# Shaping a nanobody against an Okeania IPT/TIG domain protein

The target is an IPT/TIG domain-containing protein from an unclassified Okeania, and the sequence used may represent only one domain of it.

Target sequence: MMIKYQNKCILSVKKADNLMNVYLNADSGEANGTLFGYSTNGLGAAPPNATVDLVPALQGVGGSGKLSIIGANFSGGGSMEVEIVTDGTSHQVVNENLGVFTSKMWSVDIQKN

The binder is a 118-residue nanobody (VHH), numbered sequentially along its chain rather than by an antibody scheme.

Starting design: QVKLEESGGGLVQAGGSLRLSCAASGRTSDFEAMGWFRQTPGKERELVAAIFRIGGATHYADSVKGRFTISRDNAKSTVYLQMNSLKPEDTAVYYCAASRLNSEPKYWGPGTQVTVSS

Backbone model:
């Protein structure tokens, strides 16, 4: 999936049961640190109010990169829902349930216009 | 060719402690999750504790929070469960489990019995 932005690029984590980490790789492959982290038993902003402005991290990697979203469900329903909000547009990038004791990675290419 | 082998189970008095170990062999460097489940007769296996490679994040069943601690030695592909303040309700067969990122197959050990006497 590719998302283009001009001035606004916001990660919005609506559901993360039980764990979600998000990080950004430059087009050169160099990774930034974790941009978002949440665990039911851990630390981090709780969904659905979990938002991160991605623009500072994108600027640090030249304006474009690959966003990696890793979710895991160890028990319960395993609902994962993530949107990226750009310049008046909301993009659903994750909407699924993971099975018990499973994990998945979703990748999103983000480019500056 | 993946093998998980538990050790450290046994009989202990209530209030006591045990440490379970699970050694993984075979192609194990890409396990995303390792953890412990337990099962009592007549019930389904339940998650006790788990640890992710990413972020080192841990998760615990409500019934064991504050008493059990999971840890992982990635260099040895080994996961541990430190069980403190044991209760008779903790009596079960404990299974080591592992899974890879983006994969449905789970790997299981043969299990180790933990018995907590009152």
């Amino acid at each position: 999936m590719m998302i283009k932005y001009q001035n606004k690029c916001i990660l919005s984590v609506k559901k993360a049961d039980n764990l979600m980490n998000v990080y950004l790789n430059a087009d050169s492959g160099e990774a930034n640190g974790t941009l978002f982290g949440y665990s039911t038993n851990g630390l981090g902003a709780a969904p659905p109010n979990a938002t991160v402005d991605l623009v500072p991290a994108l600027q640090g990697v030249g304006g474009s990169g690959k966003l990696s979203i890793i979710g895991a469900n160890f028990s319960g329903g395993g609902s994962m829902e993530v949107e990226i909000v750009t310049d008046g547009t909301s993009h659903q990038v994750v909407n699924e349930n993971l099975g018990v004791f499973t994990s998945k990675m979703w990748s999103v290419d983000i480019q500056k216009n | 060719q993946v093998k998980l082998e538990e050790s450290g189970g046994g009989l202990v008095q209530a209030g006591g402690s045990l440490r379970l170990s699970c050694a993984a062999s075979g192609r194990t460097s890409d396990f995303e999750a390792m953890g412990w489940f337990r099962q009592t007769p007549g019930k389904e296996r339940e998650l006790v504790a788990a640890i992710f490679r990413i972020g080192g994040a841990t998760h615990y069943a409500d019934s064991v929070k504050g008493r059990f601690t999971i840890s992982r030695d990635n260099a040895k592909s080994t996961v541990y469960l430190q069980m403190n303040s044991l209760k008779p309700e903790d009596t079960a067969v404990y299974y080591c489990a592992a899974s890879r990122l983006n994969s449905e197959p789970k790997y299981w050990g043969p299990g180790t019995q933990v018995t907590v006497s009152s």

The target site includes strand residues Leu19, Asn21, Ile70, Ala72 and Phe101 through Met105, along with loop residues Asn41, Phe74 and Val100. All structures and outcomes here are computed predictions of the interface, not measurements. Each round edits the binder and compares the result with the current lead, initially the starting design.

## Round 1

The predicted affinity conferred by His59 to Leu and Ser99 to Phe trails that of the current lead by a wide margin. In the lead, His59 of CDR2 hydrogen-bonds to target Asn41 and rests against target Phe74, while Ser99 of CDR3 bonds to the backbone of target Phe101. Neither replacement side chain can hydrogen-bond, a plausible cost, but the variant has no reliable placement to inspect. Both edits are dropped.

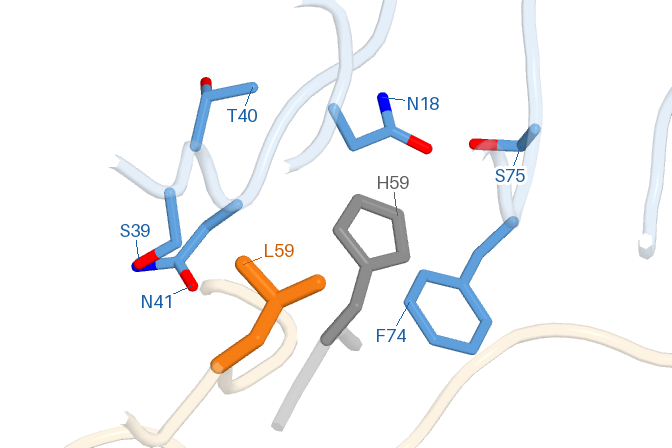
His59 to Leu beside target Asn41 and Phe74, with the old side chain gray, the new one orange and target residues blue. Throughout, dashed lines are the polar contacts of just the one model drawn; some don't hold up in repeat predictions, and the text doesn't count them.

## Round 2

Together, Ala33 to Phe, Ala57 to Asn and Glu104 to Tyr are predicted to weaken binding greatly. Ala33 of CDR1 originally touches target Phe101, Ala57 of CDR2 touches target Leu19, and Glu104 of CDR3 has no lasting partner. A rigid ring at 33 may crowd the interface, although the variant's position is too uncertain to tell. The lead stands.

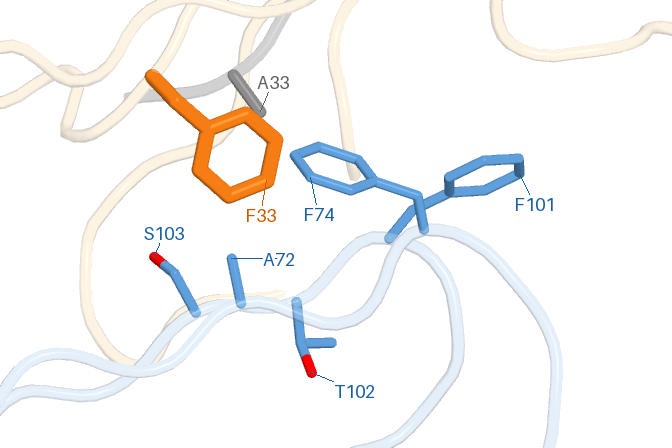
Ala33 to Phe near target Phe74 and Phe101.

## Round 3

Following Phe52 to Val, Ser99 to Tyr and Leu101 to Asp, the complex shows severely impaired predicted binding. In the lead, Phe52 of CDR2 covers target Ala72 and Phe74, and Leu101 of CDR3 lies along target Ser103, Lys104 and Met105. The edits remove nonpolar surface at both places and replace the small, hydrogen-bonding Ser99. No dependable arrangement emerges to separate these effects, and all are discarded.

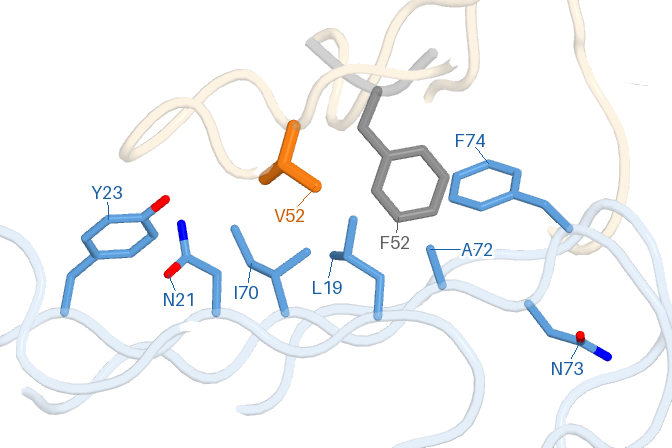
Phe52 to Val near target Ala72 and Phe74.

## Round 4

Grafting Met34 to Phe and Asn102 to Tyr onto the current lead loosens its predicted grip. Position 34 in CDR1 only grazes target Phe101 either way. In CDR3, Tyr102 keeps the backbone pairing with target Ser103 and the contact with target Lys104, but lacks asparagine's hydrogen bond to the target Met105 backbone. Binder Ser99 also loses hold of target Phe101. These losses likely outweigh new packing between binder His59 and target Asn41, and neither edit is kept.

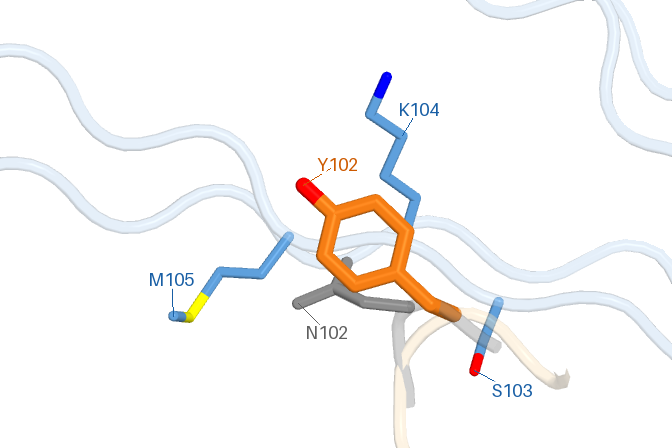
Asn102 to Tyr alongside target Ser103, Lys104 and Met105.

## Round 5

With Ala33 to Phe, Ala50 to Asn and His59 to Glu, the modelled association deteriorates sharply. In the lead, Ala50 of CDR2 touches both target Phe74 and Phe101, with Ala33 and His59 each meeting one of those rings. An amide and a charge may suit this nonpolar patch poorly, and Phe33 may again be too bulky. Without a credible model of the complex, these remain guesses. The lead is retained.

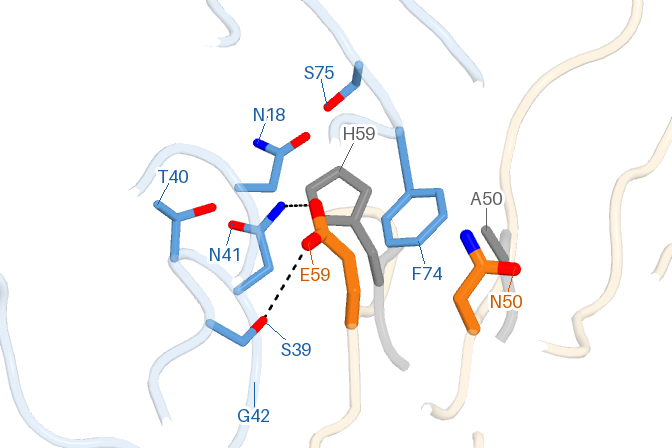
His59 to Glu and Ala50 to Asn near target Asn41 and Phe74.

## Round 6

The predicted affinity conferred by Ile54 to Val, Ala57 to Met and Lys106 to Ile roughly equals that of the current lead. In CDR2, the shorter Val54 keeps target Ile70 but loses target Asn21, while Met57 meets target Leu19 as alanine does. In CDR3, Ile106 still leans on target Phe101 but gives up lysine's hydrogen bond to the target Val100 backbone. That bond appears dispensable in this combination. The edits are not carried forward.

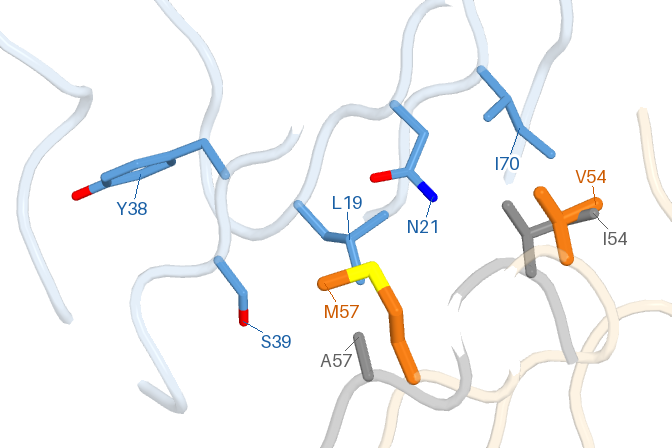
Ile54 to Val and Ala57 to Met near target Leu19, Asn21 and Ile70.

## Round 7

Combining Met34 to Val, Thr58 to Tyr and Lys106 to Leu is predicted to leave binding essentially unchanged. Position 34 stays marginal, and CDR2 position 58 loses its faint touch on target Asn41. Leu106 keeps target Phe101 without bonding to target Val100. Framework Leu47 gains target Phe101 as binder Ala50 loses target Phe74, changes that may offset each other. The lead stays.

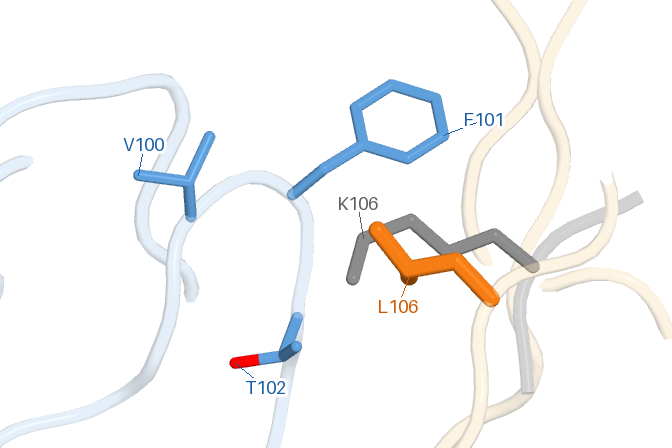
Lys106 to Leu beside target Val100 and Phe101.

## Round 8

Following Glu32 to Arg and Leu101 to Phe, the complex shows much poorer predicted binding. Glu32 of CDR1 only brushes target Ser103 in the lead, whereas Leu101 fits along target residues 103 to 105. Phenylalanine preserves hydrophobicity but changes shape, and arginine reverses a charge. Either could be responsible, since the variant cannot be positioned with confidence. Both are set aside.

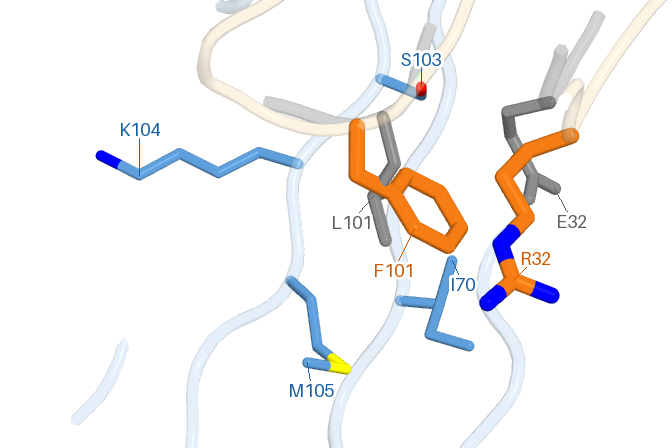
Leu101 to Phe and Glu32 to Arg near target Ser103, Lys104 and Met105.

## Round 9

Grafting Phe52 to Tyr and Lys106 to Phe onto the current lead weakens its predicted hold. Tyr52 retains target Ala72 and Phe74 and adds a hydrogen bond to the target Asn73 backbone. Phe106 touches target Phe101 and now Thr102, but loses the bond to target Val100. Because that loss is tolerated in rounds 6 and 7, the contacts do not readily explain the decline. Neither edit is kept.

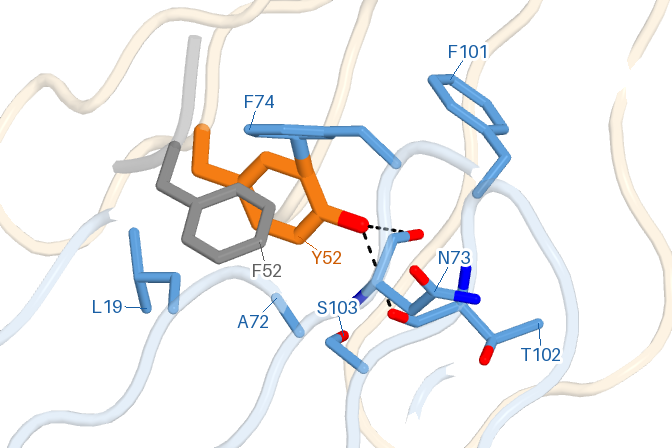
Phe52 to Tyr near target Ala72, Asn73 and Phe74.

## Round 10

With Ala33 to Met and Phe52 to Ile, the modelled association improves. Where alanine reaches only target Phe101, Met33 also reaches target Phe74, Thr102 and Ser103. Ile52 trades target Ala72 and Phe74 for Leu19. Binder Leu47 gains target Phe101, while binder Ile54 and Ala57 lose target Asn21 and Leu19, respectively. Flexible methionine may fill space between the target's rings that rigid phenylalanine cannot, though neither edit is tested alone. This variant becomes the current lead.

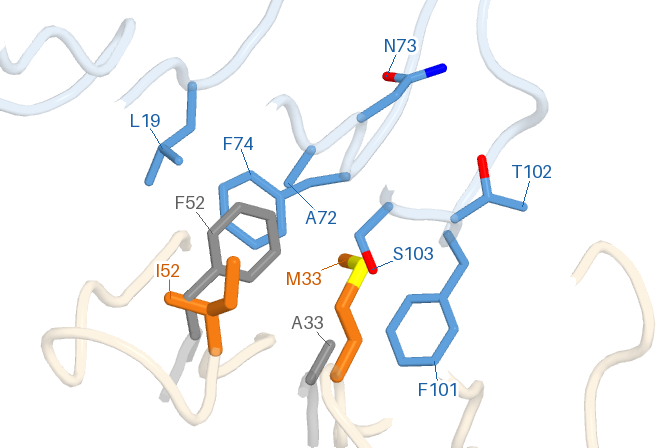
Ala33 to Met and Phe52 to Ile among target Leu19, Phe74 and Phe101.

## Round 11

The predicted affinity conferred by Met33 to Ser, Met34 to Asp and Arg100 to Phe falls far below that of the current lead. Ser33 keeps only target Phe101, and binder Leu47 loses that ring, although binder Ile52 picks up target Phe74. Position 34 and CDR3 position 100 remain at the fringe of the interface. Lost methionine packing is the likeliest explanation, and the lead is unchanged.

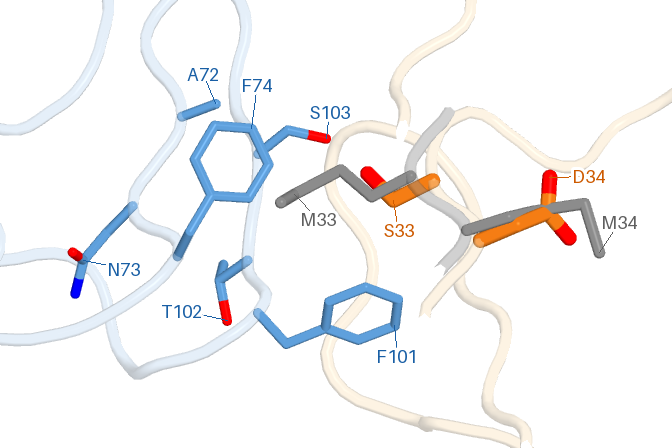
Met33 to Ser and Met34 to Asp near target Phe74 and Phe101.

## Round 12

As a set, Met34 to Asp, Gly55 to Thr and Pro105 to Gly are predicted to strengthen binding. Thr55 gives CDR2 a side chain that meets target Asn21, where glycine makes no steady contact. Asp34 still only skims target Phe101, and CDR3 position 105 stays uninvolved. The new contact may help, as may altered loop flexibility. All three edits enter the current lead, which also suggests that Asp34 alone does not explain round 11.

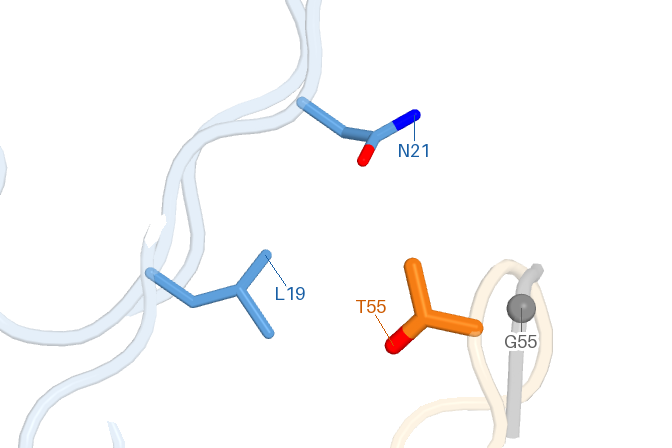
Gly55 to Thr beside target Leu19 and Asn21.

## Round 13

Following Ser103 to Leu and Lys106 to Leu, the complex shows impaired predicted binding. CDR3 position 103 only brushes target Thr102 and Ser103, before and after. Leu106 keeps target Phe101 but forfeits the bond to target Val100, and binder Ala97 loses target Phe101. Since Leu106 is tolerated in round 7, the cost may come from Leu103 or from the changed background. Both edits are dropped.

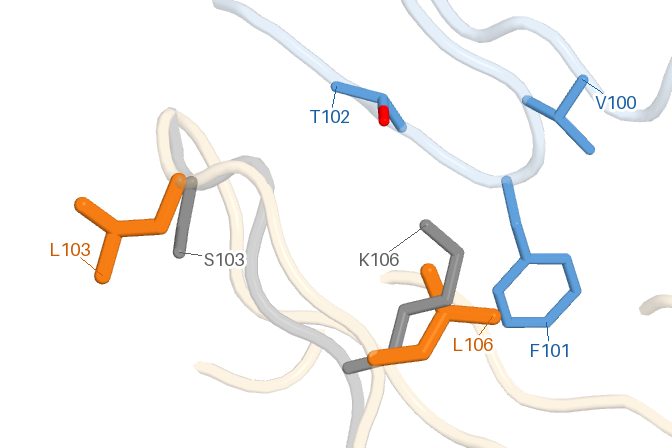
Lys106 to Leu and Ser103 to Leu near target Val100, Phe101 and Thr102.

## Round 14

Grafting Gly35 to Tyr, His59 to Asn and Asn102 to Ser onto the current lead greatly loosens its predicted grip. In this lead, Gly35 of CDR1 lies at the edge of target Phe101, His59 rests on target Gly42 and Phe74, and Asn102 bonds to target Ser103 and Met105. Tyrosine may not fit where glycine sits, and the smaller replacements may fall short of their partners. The variant's placement is too doubtful to confirm either idea, and the lead stands.

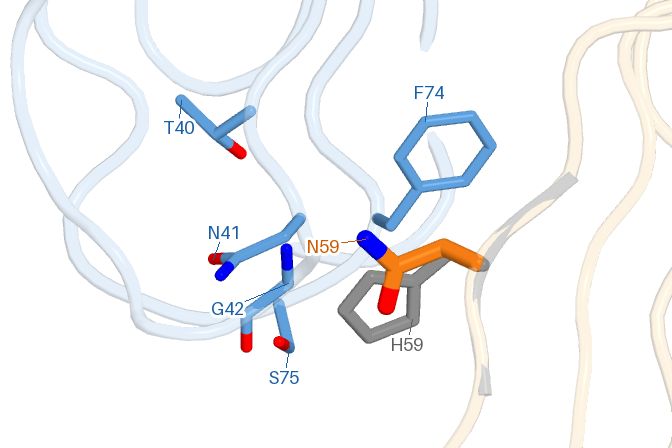
His59 to Asn near target Gly42 and Phe74, with the variant laid onto the earlier design's pose.

## Round 15

With Ile54 to Leu and Gly105 to Glu, the modelled association holds about steady. Leu54 keeps target Ile70 and adds target Tyr23, binder Ile52 gains target Ala72, and position 105 still has no regular partner. The added contacts bring no clear benefit. Together with round 6, this suggests that position 54 accepts several aliphatic shapes. Neither edit is adopted.

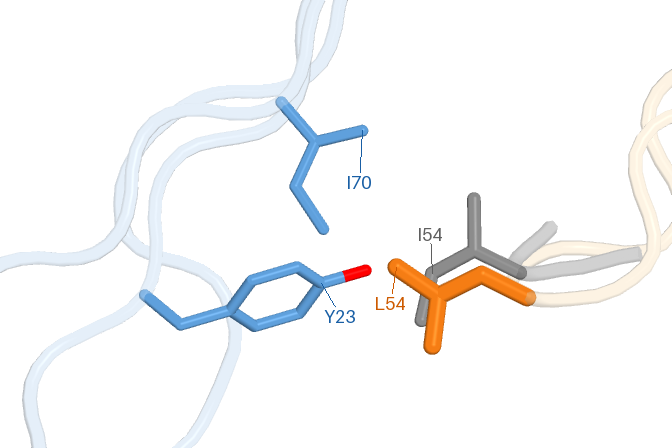
Ile54 to Leu beside target Tyr23 and Ile70.

## Round 16

The predicted affinity conferred by Glu32 to Ala and Ile52 to Phe exceeds that of the current lead. The restored Phe52 keeps isoleucine's contact with target Leu19 and extends across target Ile70, Ala72, Phe74 and Ser103. Binder Met33 gives up target Thr102 and Ser103, and binder Thr55 loses target Asn21. The ring's broad coverage plausibly outweighs these losses, although removing the charge at 32, still barely in reach of target Ser103, may contribute. Both edits pass into the current lead.

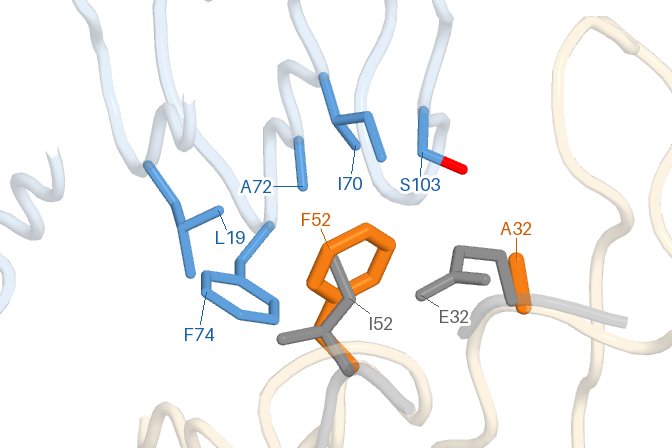
Ile52 to Phe and Glu32 to Ala near target Leu19, Ile70, Ala72, Phe74 and Ser103.

## Round 17

Introducing Ala97 to Phe and Ser99 to Tyr is predicted to weaken binding greatly. The binder shifts on the target. Phe97 of CDR3 meets target Phe74 instead of Phe101, while Tyr99 touches both rings and target Ser103 but lacks serine's backbone hydrogen bond. Binder Met33, Leu47 and Ala50 all lose target Phe101, and CDR2 gains contacts with target Asn21 and Tyr23. The bulky rings probably displace target Phe101 from its pocket, and the edits are rejected.

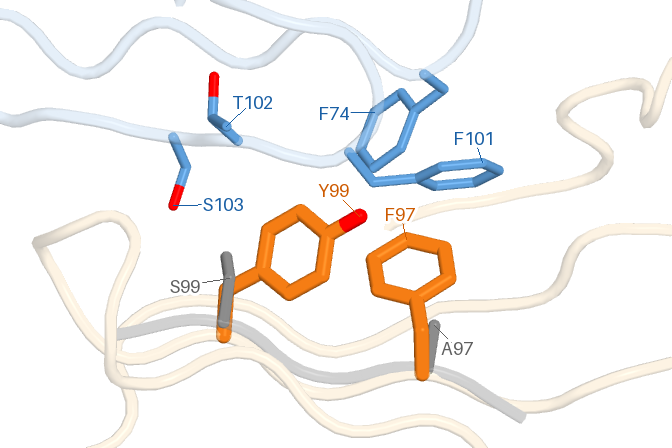
Ser99 to Tyr and Ala97 to Phe near target Phe74 and Phe101, with the old binder laid onto the new pose.

## The final design and what the target favors

The best design is the lead from round 16, with a confidently modelled interface and far better predicted binding than the start. Its net edits are Glu32 to Ala, Ala33 to Met, Met34 to Asp, Gly55 to Thr and Pro105 to Gly.

Final design: QVKLEESGGGLVQAGGSLRLSCAASGRTSDFAMDGWFRQTPGKERELVAAIFRITGATHYADSVKGRFTISRDNAKSTVYLQMNSLKPEDTAVYYCAASRLNSEGKYWGPGTQVTVSS

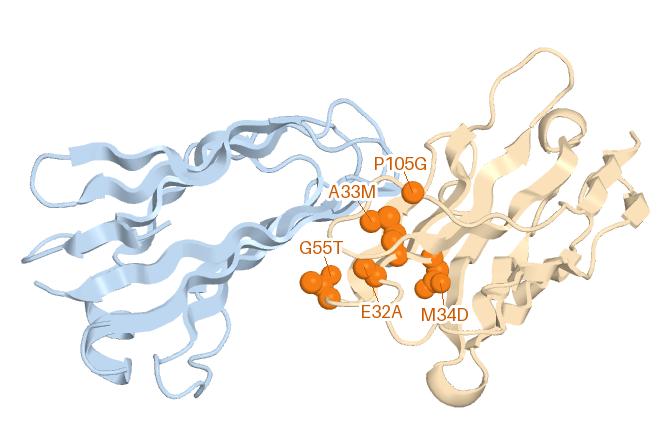
The whole final complex, with the target pale blue, the binder pale orange and side chains that differ from the start as orange spheres.

The predictions favor a largely nonpolar pocket around target Phe101, formed by binder Met33, Phe37, Leu47, Ala50, Ala97 and Ser99, with Lys106 alongside. Flexible methionine suits position 33, while 50, 97 and 99 appear to need small side chains. Binder Phe52 supplies a broad ring across target Leu19, Ile70, Ala72 and Phe74, beside an aliphatic residue at 54. Binder His59 rests on target Phe74 and, in the final model, hydrogen-bonds to target Ser75.

Along the target's 101 to 105 strand, the models favor binder Leu101 for packing and binder Ser99 and Asn102 for hydrogen bonds to the backbone. Binder positions 34, 54, 105 and 106 appear more permissive.

The predictions argue against aromatic residues at binder positions 33, 35, 97 and 99, against serine at 33, and against replacing Ala50, His59, Leu101 or Asn102. Because every round combines edits, these are patterns across variants rather than isolated effects.